Mutating a nanobody against a RelE/ParE family toxin

The target is a type II toxin-antitoxin system RelE/ParE family toxin from Actinomycetes.

Target sequence: MTAEPRWIPEAVKDLQNGYDWYNKRKPGLGRQLAVDLYKTVDQALQNPLMPRKYKHPKLPAEPWIRKIQLRRFDEYGLFYTVFNGTFWIVAVAHAKRKPGYWIDRLDHLG

Starting nanobody, numbered sequentially along the chain: QVQLVESGGGLVQAGGSLRLSCAASGFTSRIARIAWYRQAPGKEREWVAAIFVFVGVTRYADSVKGRFTISRDNAKNTVYLQMNSLKPEDTAVYYCNVYWADDYDRAYDYWGQGTQVTVSA

Structure prediction before any mutation:
């Protein structure tokens, strides 16, 4: 994948919320979260089908969703898909959130 | 309302440099990302570079890596594209594109009017 990844709007908010939360704990820590996320996005862009498909009873068969856990901020997962040739960031989800809470966001693909 | 103003385009010889500017105003929420796209005559618009303005992370199309640099003045919502080692194939109209989400999680995708870059052999 060499095209620009696209973001579902709520996924942008996921990152903004995480960034703000960590920066309140320590200035600069939110930036480190964002850097870790973008390294994870780069990993996914190189091999988008390498992670196993994420499974949830409410997910449709298509498009598939795959997850990569962030390396340093490992309570966060990057959820993504490829839809019509475009890499989509669907969610940047904290592990304490209800699994699959972001599934309705798939209505925003396109 | 929302305004995107590109500037800095022009005619330059191959090997030369140009700096494009994109001034963004009229937003009510933080800007999610600003990007440059370009479109040569008879071709589809293609992505060139992007900055996720909240954190300053940058990404580049392979065709411009090492030659183009995107940067942002955080105080001014202004994004720059420094273009070095220009080639005739860089000739295109360059468009600024802003993507942001409002407080109701609605996505907005705004485009500027474009600025012409012409690189002569």
């Amino acid at each position: 994948m060499t095209a620009e990844p696209r973001w579902i709007p709520e996924a942008v908010k996921d990152l903004q919320n995480g960034y703000d939360w960590y920066n309140k704990r320590k200035p600069g820590l939110g930036r480190q979260l964002a850097v870790d996320l973008y390294k994870t996005v780069d990993q996914a862009l190189q091999n988008p089908l390498m992670p196993r498909k994420y499974k949830h009873p409410k997910l449709p068969a298509e498009p598939w969703i795959r997850k990569i856990q962030l390396r340093r901020f490992d309570e966060y997962g990057l959820f993504y898909t490829v839809f019509n040739g475009t890499f989509w960031i669907v969610a940047v989800a904290h592990a304490k959130r209800k699994p699959g809470y972001w599934i309705d966001r798939l209505d925003h693909l396109g | 309302q929302v305004q995107l103003v590109e500037s800095g385009g022009g005619l330059v010889q191959a090997g030369g440099s140009l700096r494009l500017s994109c001034a963004a105003s009229g937003f009510t929420s933080r800007i999610a990302r600003i990007a440059w796209y370009r479109q040569a005559p008879g071709k589809e618009r293609e992505w060139v570079a992007a900055i996720f303005v909240f954190v300053g992370v940058t990404r580049y199309a392979d065709s411009v890596k090492g030659r183009f640099t995107i940067s942002r003045d955080n105080a001014k919502n202004t994004v720059y594209l420094q273009m070095n080692s220009l080639k005739p194939e860089d000739t295109a109209v360059y468009y600024c594109n802003v993507y942001w989400a409002d407080d109701y999680d609605r996505a907005y995708d705004y485009w500027g009017q474009g600025t012409q870059v012409t690189v002569s052999a």

All structures and binding outcomes here come from computation, not experiment.

1. The first variant changes D to S at position 109, in CDR3, and predicted affinity falls sharply. In the starting design, D109 forms a salt bridge with the target's R6, which a neutral serine cannot do. The variant has no reliably modelled pose, so the lost charge pair is a likely cause but only an inference.

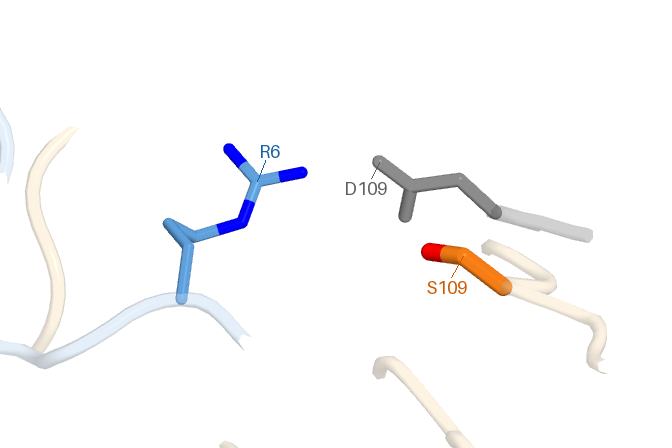
D to S at position 109 beside target R6, with the old side chain in gray, the new one in orange and the target in blue. In every panel, a dashed line is a polar contact in that particular model; the text counts only contacts that most of the models share.

2. With R to Q at position 30 in CDR1 and F to L at position 54 in CDR2, predicted affinity falls. The binder's R30 pairs with target D20, while its F54 lies against target Q16 and Y19. The mutations remove a charge and an aromatic ring together, and the resulting complex is uncertain, so either could be responsible.

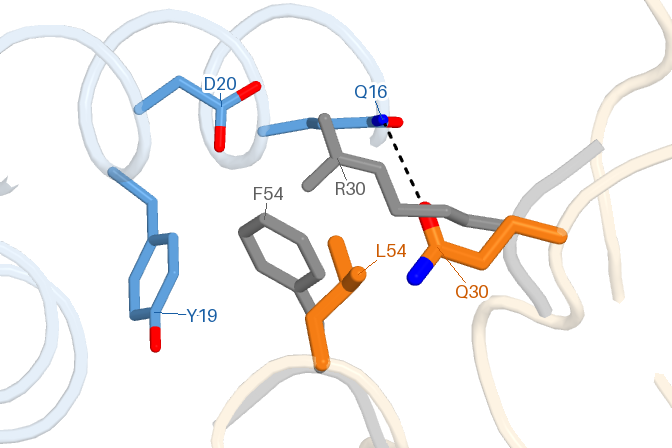
R to Q at position 30 and F to L at position 54, with target Q16, Y19 and D20.

3. Mutating R to L at position 59, in CDR2, brings a large fall in predicted affinity. The arginine rests against target P5 and Y38 and forms a salt bridge with target D42. Leucine offers hydrophobic surface but has neither the reach nor the charge, which probably matters, though the variant cannot be placed with confidence. The starting design remains the running best.

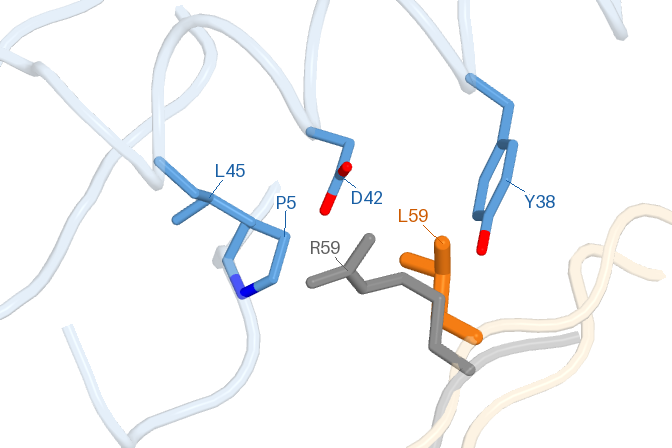
R to L at position 59, with target P5, Y38, D42 and L45.

4. This variant combines G to D at position 56 with V to A at position 57, both in CDR2, and predicted affinity rises. Position 56 makes no lasting contact in either form, and A57 still meets target Y38. Elsewhere, the binder's R30, F54 and V55 gain packing against target Y19, L15 and V35, respectively. Meanwhile binder A32 leaves target V12, and target E4 loses its packing with binder R33 and its hydrogen bond with binder Y37. The nanobody seems to settle differently against the helices, though neither mutation can be credited alone. Both are carried forward.

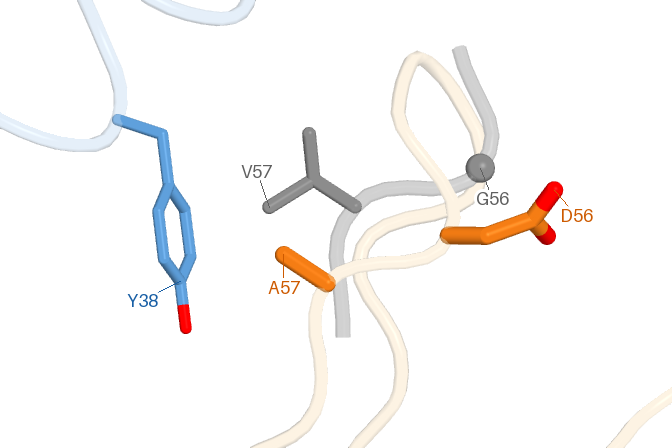
G to D at position 56 and V to A at position 57, with target Y38.

5. After a change of R to K at position 33, in CDR1, predicted affinity falls below the new running best. Lysine keeps the salt bridge to target E4, adds a hydrogen bond to the backbone of target P5, and avoids the arginine's close approach to the like-charged target R6. All that looks favorable, so the local contacts do not explain the result. Binder R30 does lose its packing on target Y19, which may contribute.

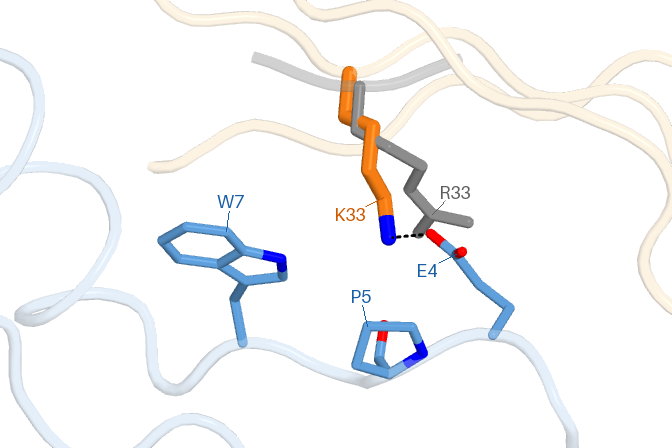
R to K at position 33, with target E4, P5 and W7.

6. Next comes Y to G at position 104, in CDR3, and predicted affinity rises. The tyrosine has no consistent partner on the target, whereas G104 makes a backbone hydrogen bond to target K13, and binder D102 gains one too. Glycine allows backbone angles that other residues resist, which plausibly lets the loop turn toward that lysine. G104 joins the running best.

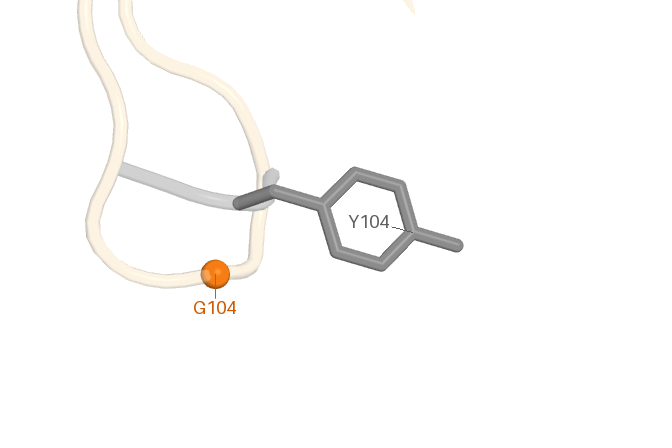
Y to G at position 104, with no target residue near enough to be drawn.

7. Pairing V to F at position 55 in CDR2 with D to T at position 105 in CDR3 makes predicted affinity fall steeply. In the running best, V55 nestles against target R31, A34 and V35, while D105 only grazes target K13. Extra bulk against the helix or the loss of a negative charge could each hurt, and this variant, with no dependable pose, cannot separate them.

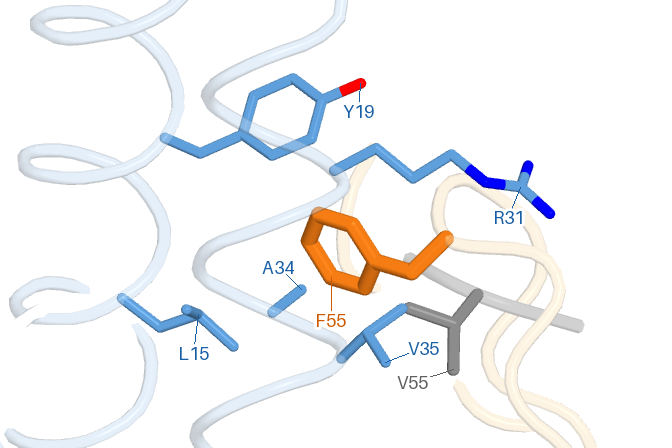
V to F at position 55, with target L15, Y19, R31, A34 and V35.

8. When V to F at position 55 is made alone, predicted affinity again falls a long way. Where valine touches target R31, A34 and V35, phenylalanine keeps only A34, and the binder's neighboring F54 loses its own contact with that alanine. The larger residue thus packs less well, suggesting that this patch of helix suits a compact side chain. The mutation is enough to cause a large loss without any change at position 105.

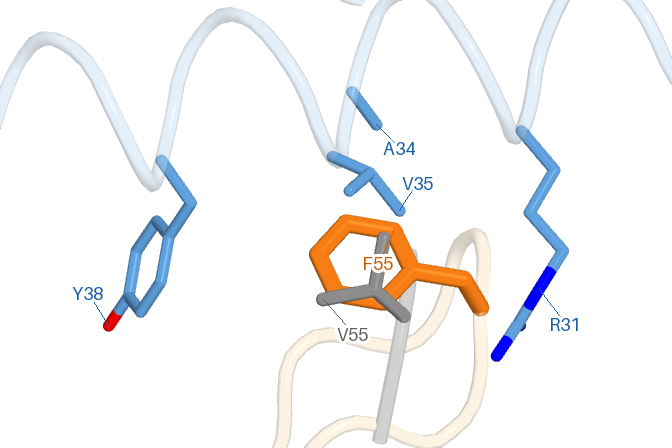
V to F at position 55, with target R31, A34, V35 and Y38.

9. The mutations here are T to S at position 58 in CDR2 and A to F at position 101 in CDR3, and predicted affinity falls sharply. Beforehand, T58 just brushes target Y38, and A101 sits in light contact with target K13 and Q16. A phenyl ring may not fit where a methyl group already reaches the helix. However, the new binding mode is unresolved, and the serine cannot be excluded as a cause.

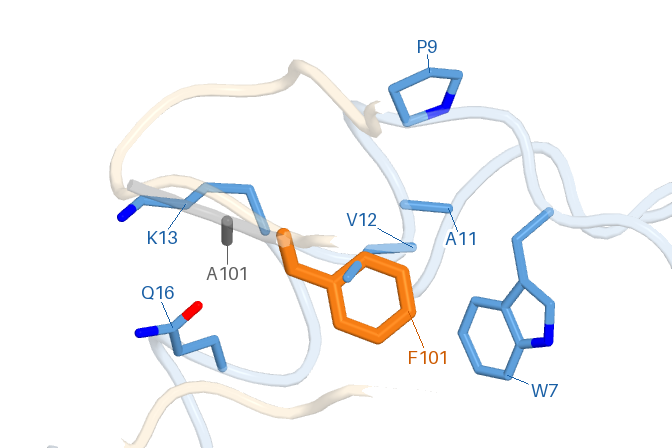
A to F at position 101, with the variant laid onto the earlier design's pose beside target W7, P9, V12, K13 and Q16.

10. On its own, D to T at position 105 produces a large fall in predicted affinity. The aspartate's marginal contact with target K13 disappears, and binder R59 loses a salt bridge that it makes to target E4 in the running best. So faint a local contact hardly explains the size of the effect. The aspartate may help shape CDR3 or attract the lysine at longer range. Either mutation from variant 7 is therefore costly by itself.

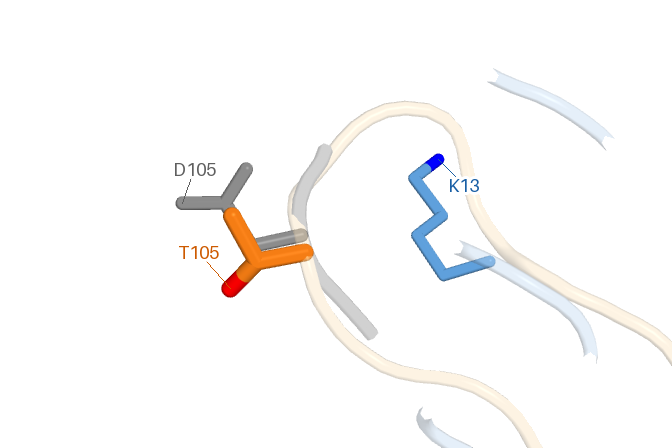
D to T at position 105, with target K13.

11. With A to R at position 50, in CDR2, predicted affinity falls far below the running best. Alanine scarcely reaches target E4, whereas arginine packs against it and forms a salt bridge, an apparent gain. But binder R59 loses its packing on target Y38. One reading is that a long, positive side chain here crowds or repels R59, at a cost the new charge pair cannot repay.

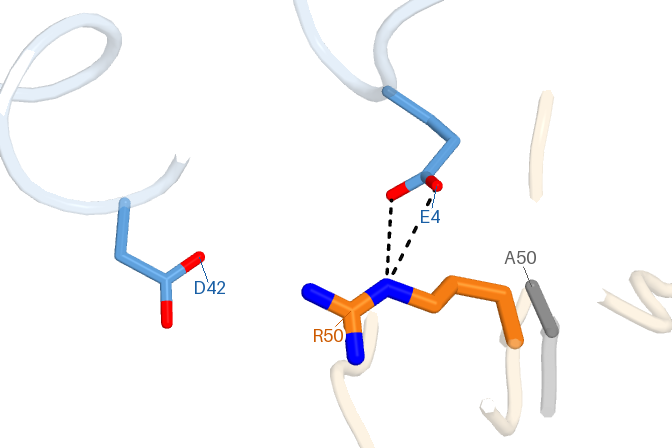
A to R at position 50, with target E4 and D42.

12. Changing F to L at position 52, in CDR2, leads to a steep fall in predicted affinity. The phenyl ring spans target W7, L15 and Y38, and leucine no longer reaches L15. Other contacts shift as well: binder F54 and V55 come away from target A34 and V35, respectively, and binder Y99 loses its hydrogen bond to target R6. New packing of binder R33 on target E4 and binder V55 on target Y19 does not compensate. The ring appears to seat the surrounding interface on this hydrophobic patch.

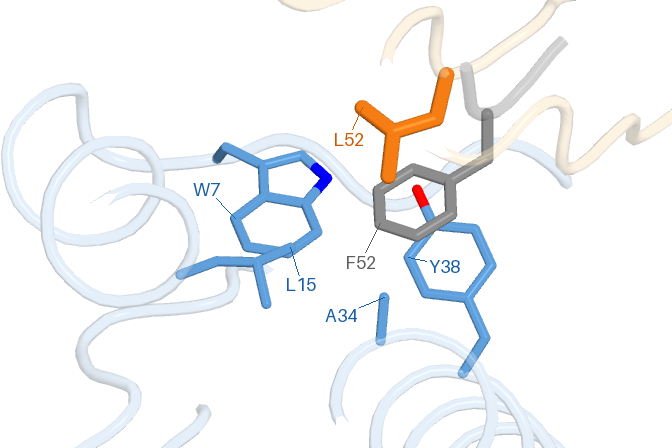
F to L at position 52, with target W7, L15, A34 and Y38.

13. This variant makes D to E at position 109, and predicted affinity rises. Both acids form a salt bridge with target R6, so the contacts alone do not account for the gain. Glutamate's extra methylene may allow a more comfortable geometry. Together with the serine variant, this suggests that the position needs negative charge and benefits from reach. E109 is kept.

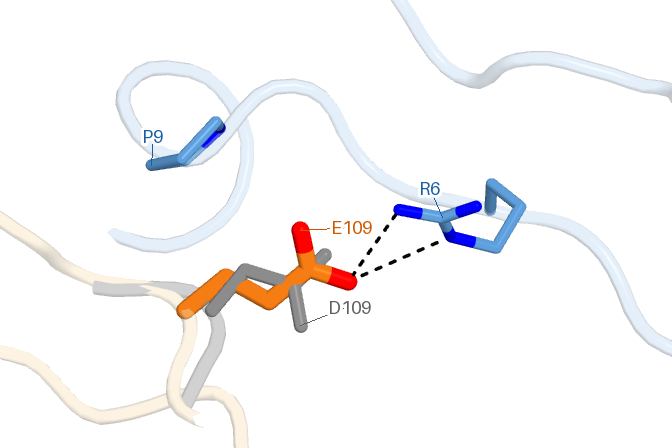
D to E at position 109, with target R6 and P9.

14. Mutating F to Y at position 54 gives a rise in predicted affinity. Tyrosine preserves the ring's packing against target L15, Q16, Y19 and A34 and adds a hydrogen bond to Q16. The likely benefit is that the hydroxyl finds a polar partner at no cost to the existing fit. Y54 becomes part of the running best.

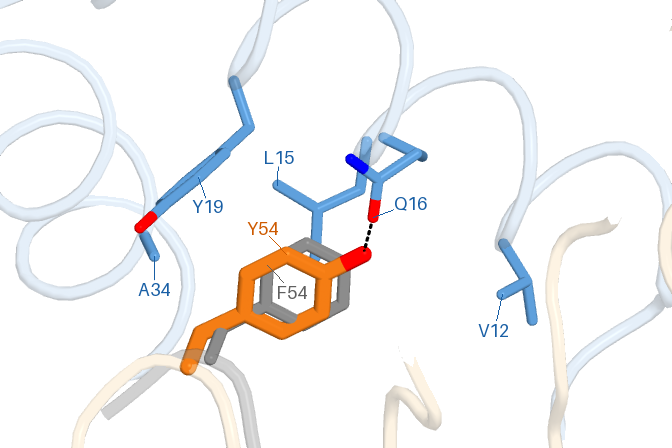
F to Y at position 54, with target V12, L15, Q16, Y19 and A34.

15. Two CDR3 mutations come together, Y to K at position 99 and G to A at position 104, and predicted affinity falls heavily. The binder's Y99 lies against target R6, W7 and V12, and hydrogen bonds to R6 and the backbone of W7. Lysine removes the ring and would put a positive charge near that arginine, while alanine could restrict the loop where it bonds to target K13. Both explanations are plausible, but there is no trustworthy pose to check them against.

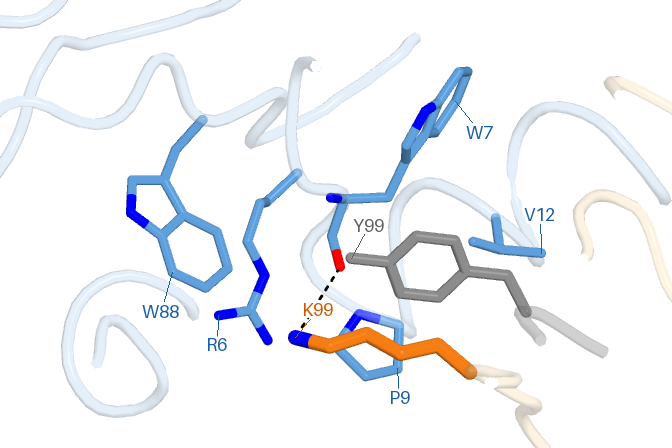
Y to K at position 99, with target R6, W7, P9, V12 and W88.

16. With Y to W at position 99 and E to D at position 109, predicted affinity falls sharply, and the modelled complex is again uncertain. Tryptophan is aromatic but bulkier, and it lacks the hydroxyl with which tyrosine can bond to target R6 and the W7 backbone. Returning to aspartate also undoes the favorable mutation of variant 13, so the loss cannot be assigned to tryptophan alone. Neither mutation is kept.

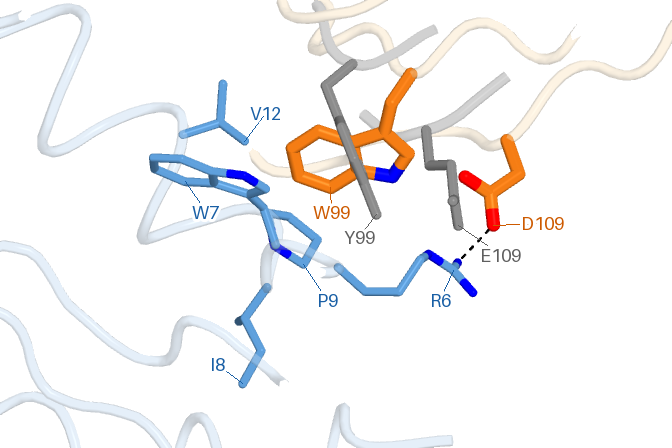
Y to W at position 99 and E to D at position 109, with target R6, W7, I8, P9 and V12.

The best design overall is variant 14, with predicted affinity far above that of the start. It carries F to Y at position 54, G to D at position 56, V to A at position 57, Y to G at position 104 and D to E at position 109.

Final sequence: QVQLVESGGGLVQAGGSLRLSCAASGFTSRIARIAWYRQAPGKEREWVAAIFVYVDATRYADSVKGRFTISRDNAKNTVYLQMNSLKPEDTAVYYCNVYWADDGDRAYEYWGQGTQVTVSA

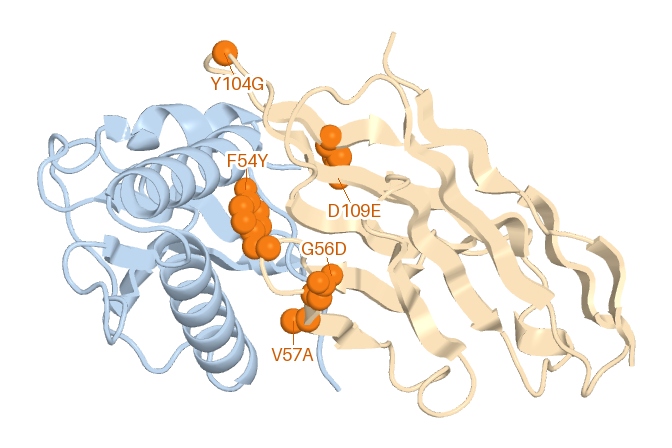
The whole final complex, with the target in pale blue, the binder in pale orange and side chains that differ from the start as orange spheres.

Against this target, the predictions favor a CDR2 that fits closely onto the helices. That means a phenyl ring at binder position 52 against target W7, L15, A34 and Y38, a tyrosine at 54 that both packs and hydrogen bonds to target Q16, and a compact valine at 55 against target R31, A34 and V35. The binder's D56 and A57 are favored as a pair. In CDR3, the preference is for glycine at 104, where the backbone meets target K13, and for keeping aspartate at 105 despite its minimal contact. Binder Y99 makes extensive contact around target R6 and W7, though it is never mutated alone.

Around that core, the predictions favor complementary charges: binder R33 with target E4, binder R59 with target D42, and an acid at binder position 109, preferably glutamate, with target R6. They argue against removing the charge at 59, 105 or 109, substituting lysine at 33, trading the ring at 52 for leucine, or adding bulk at 50 or 55, even when the larger residue brings a new salt bridge.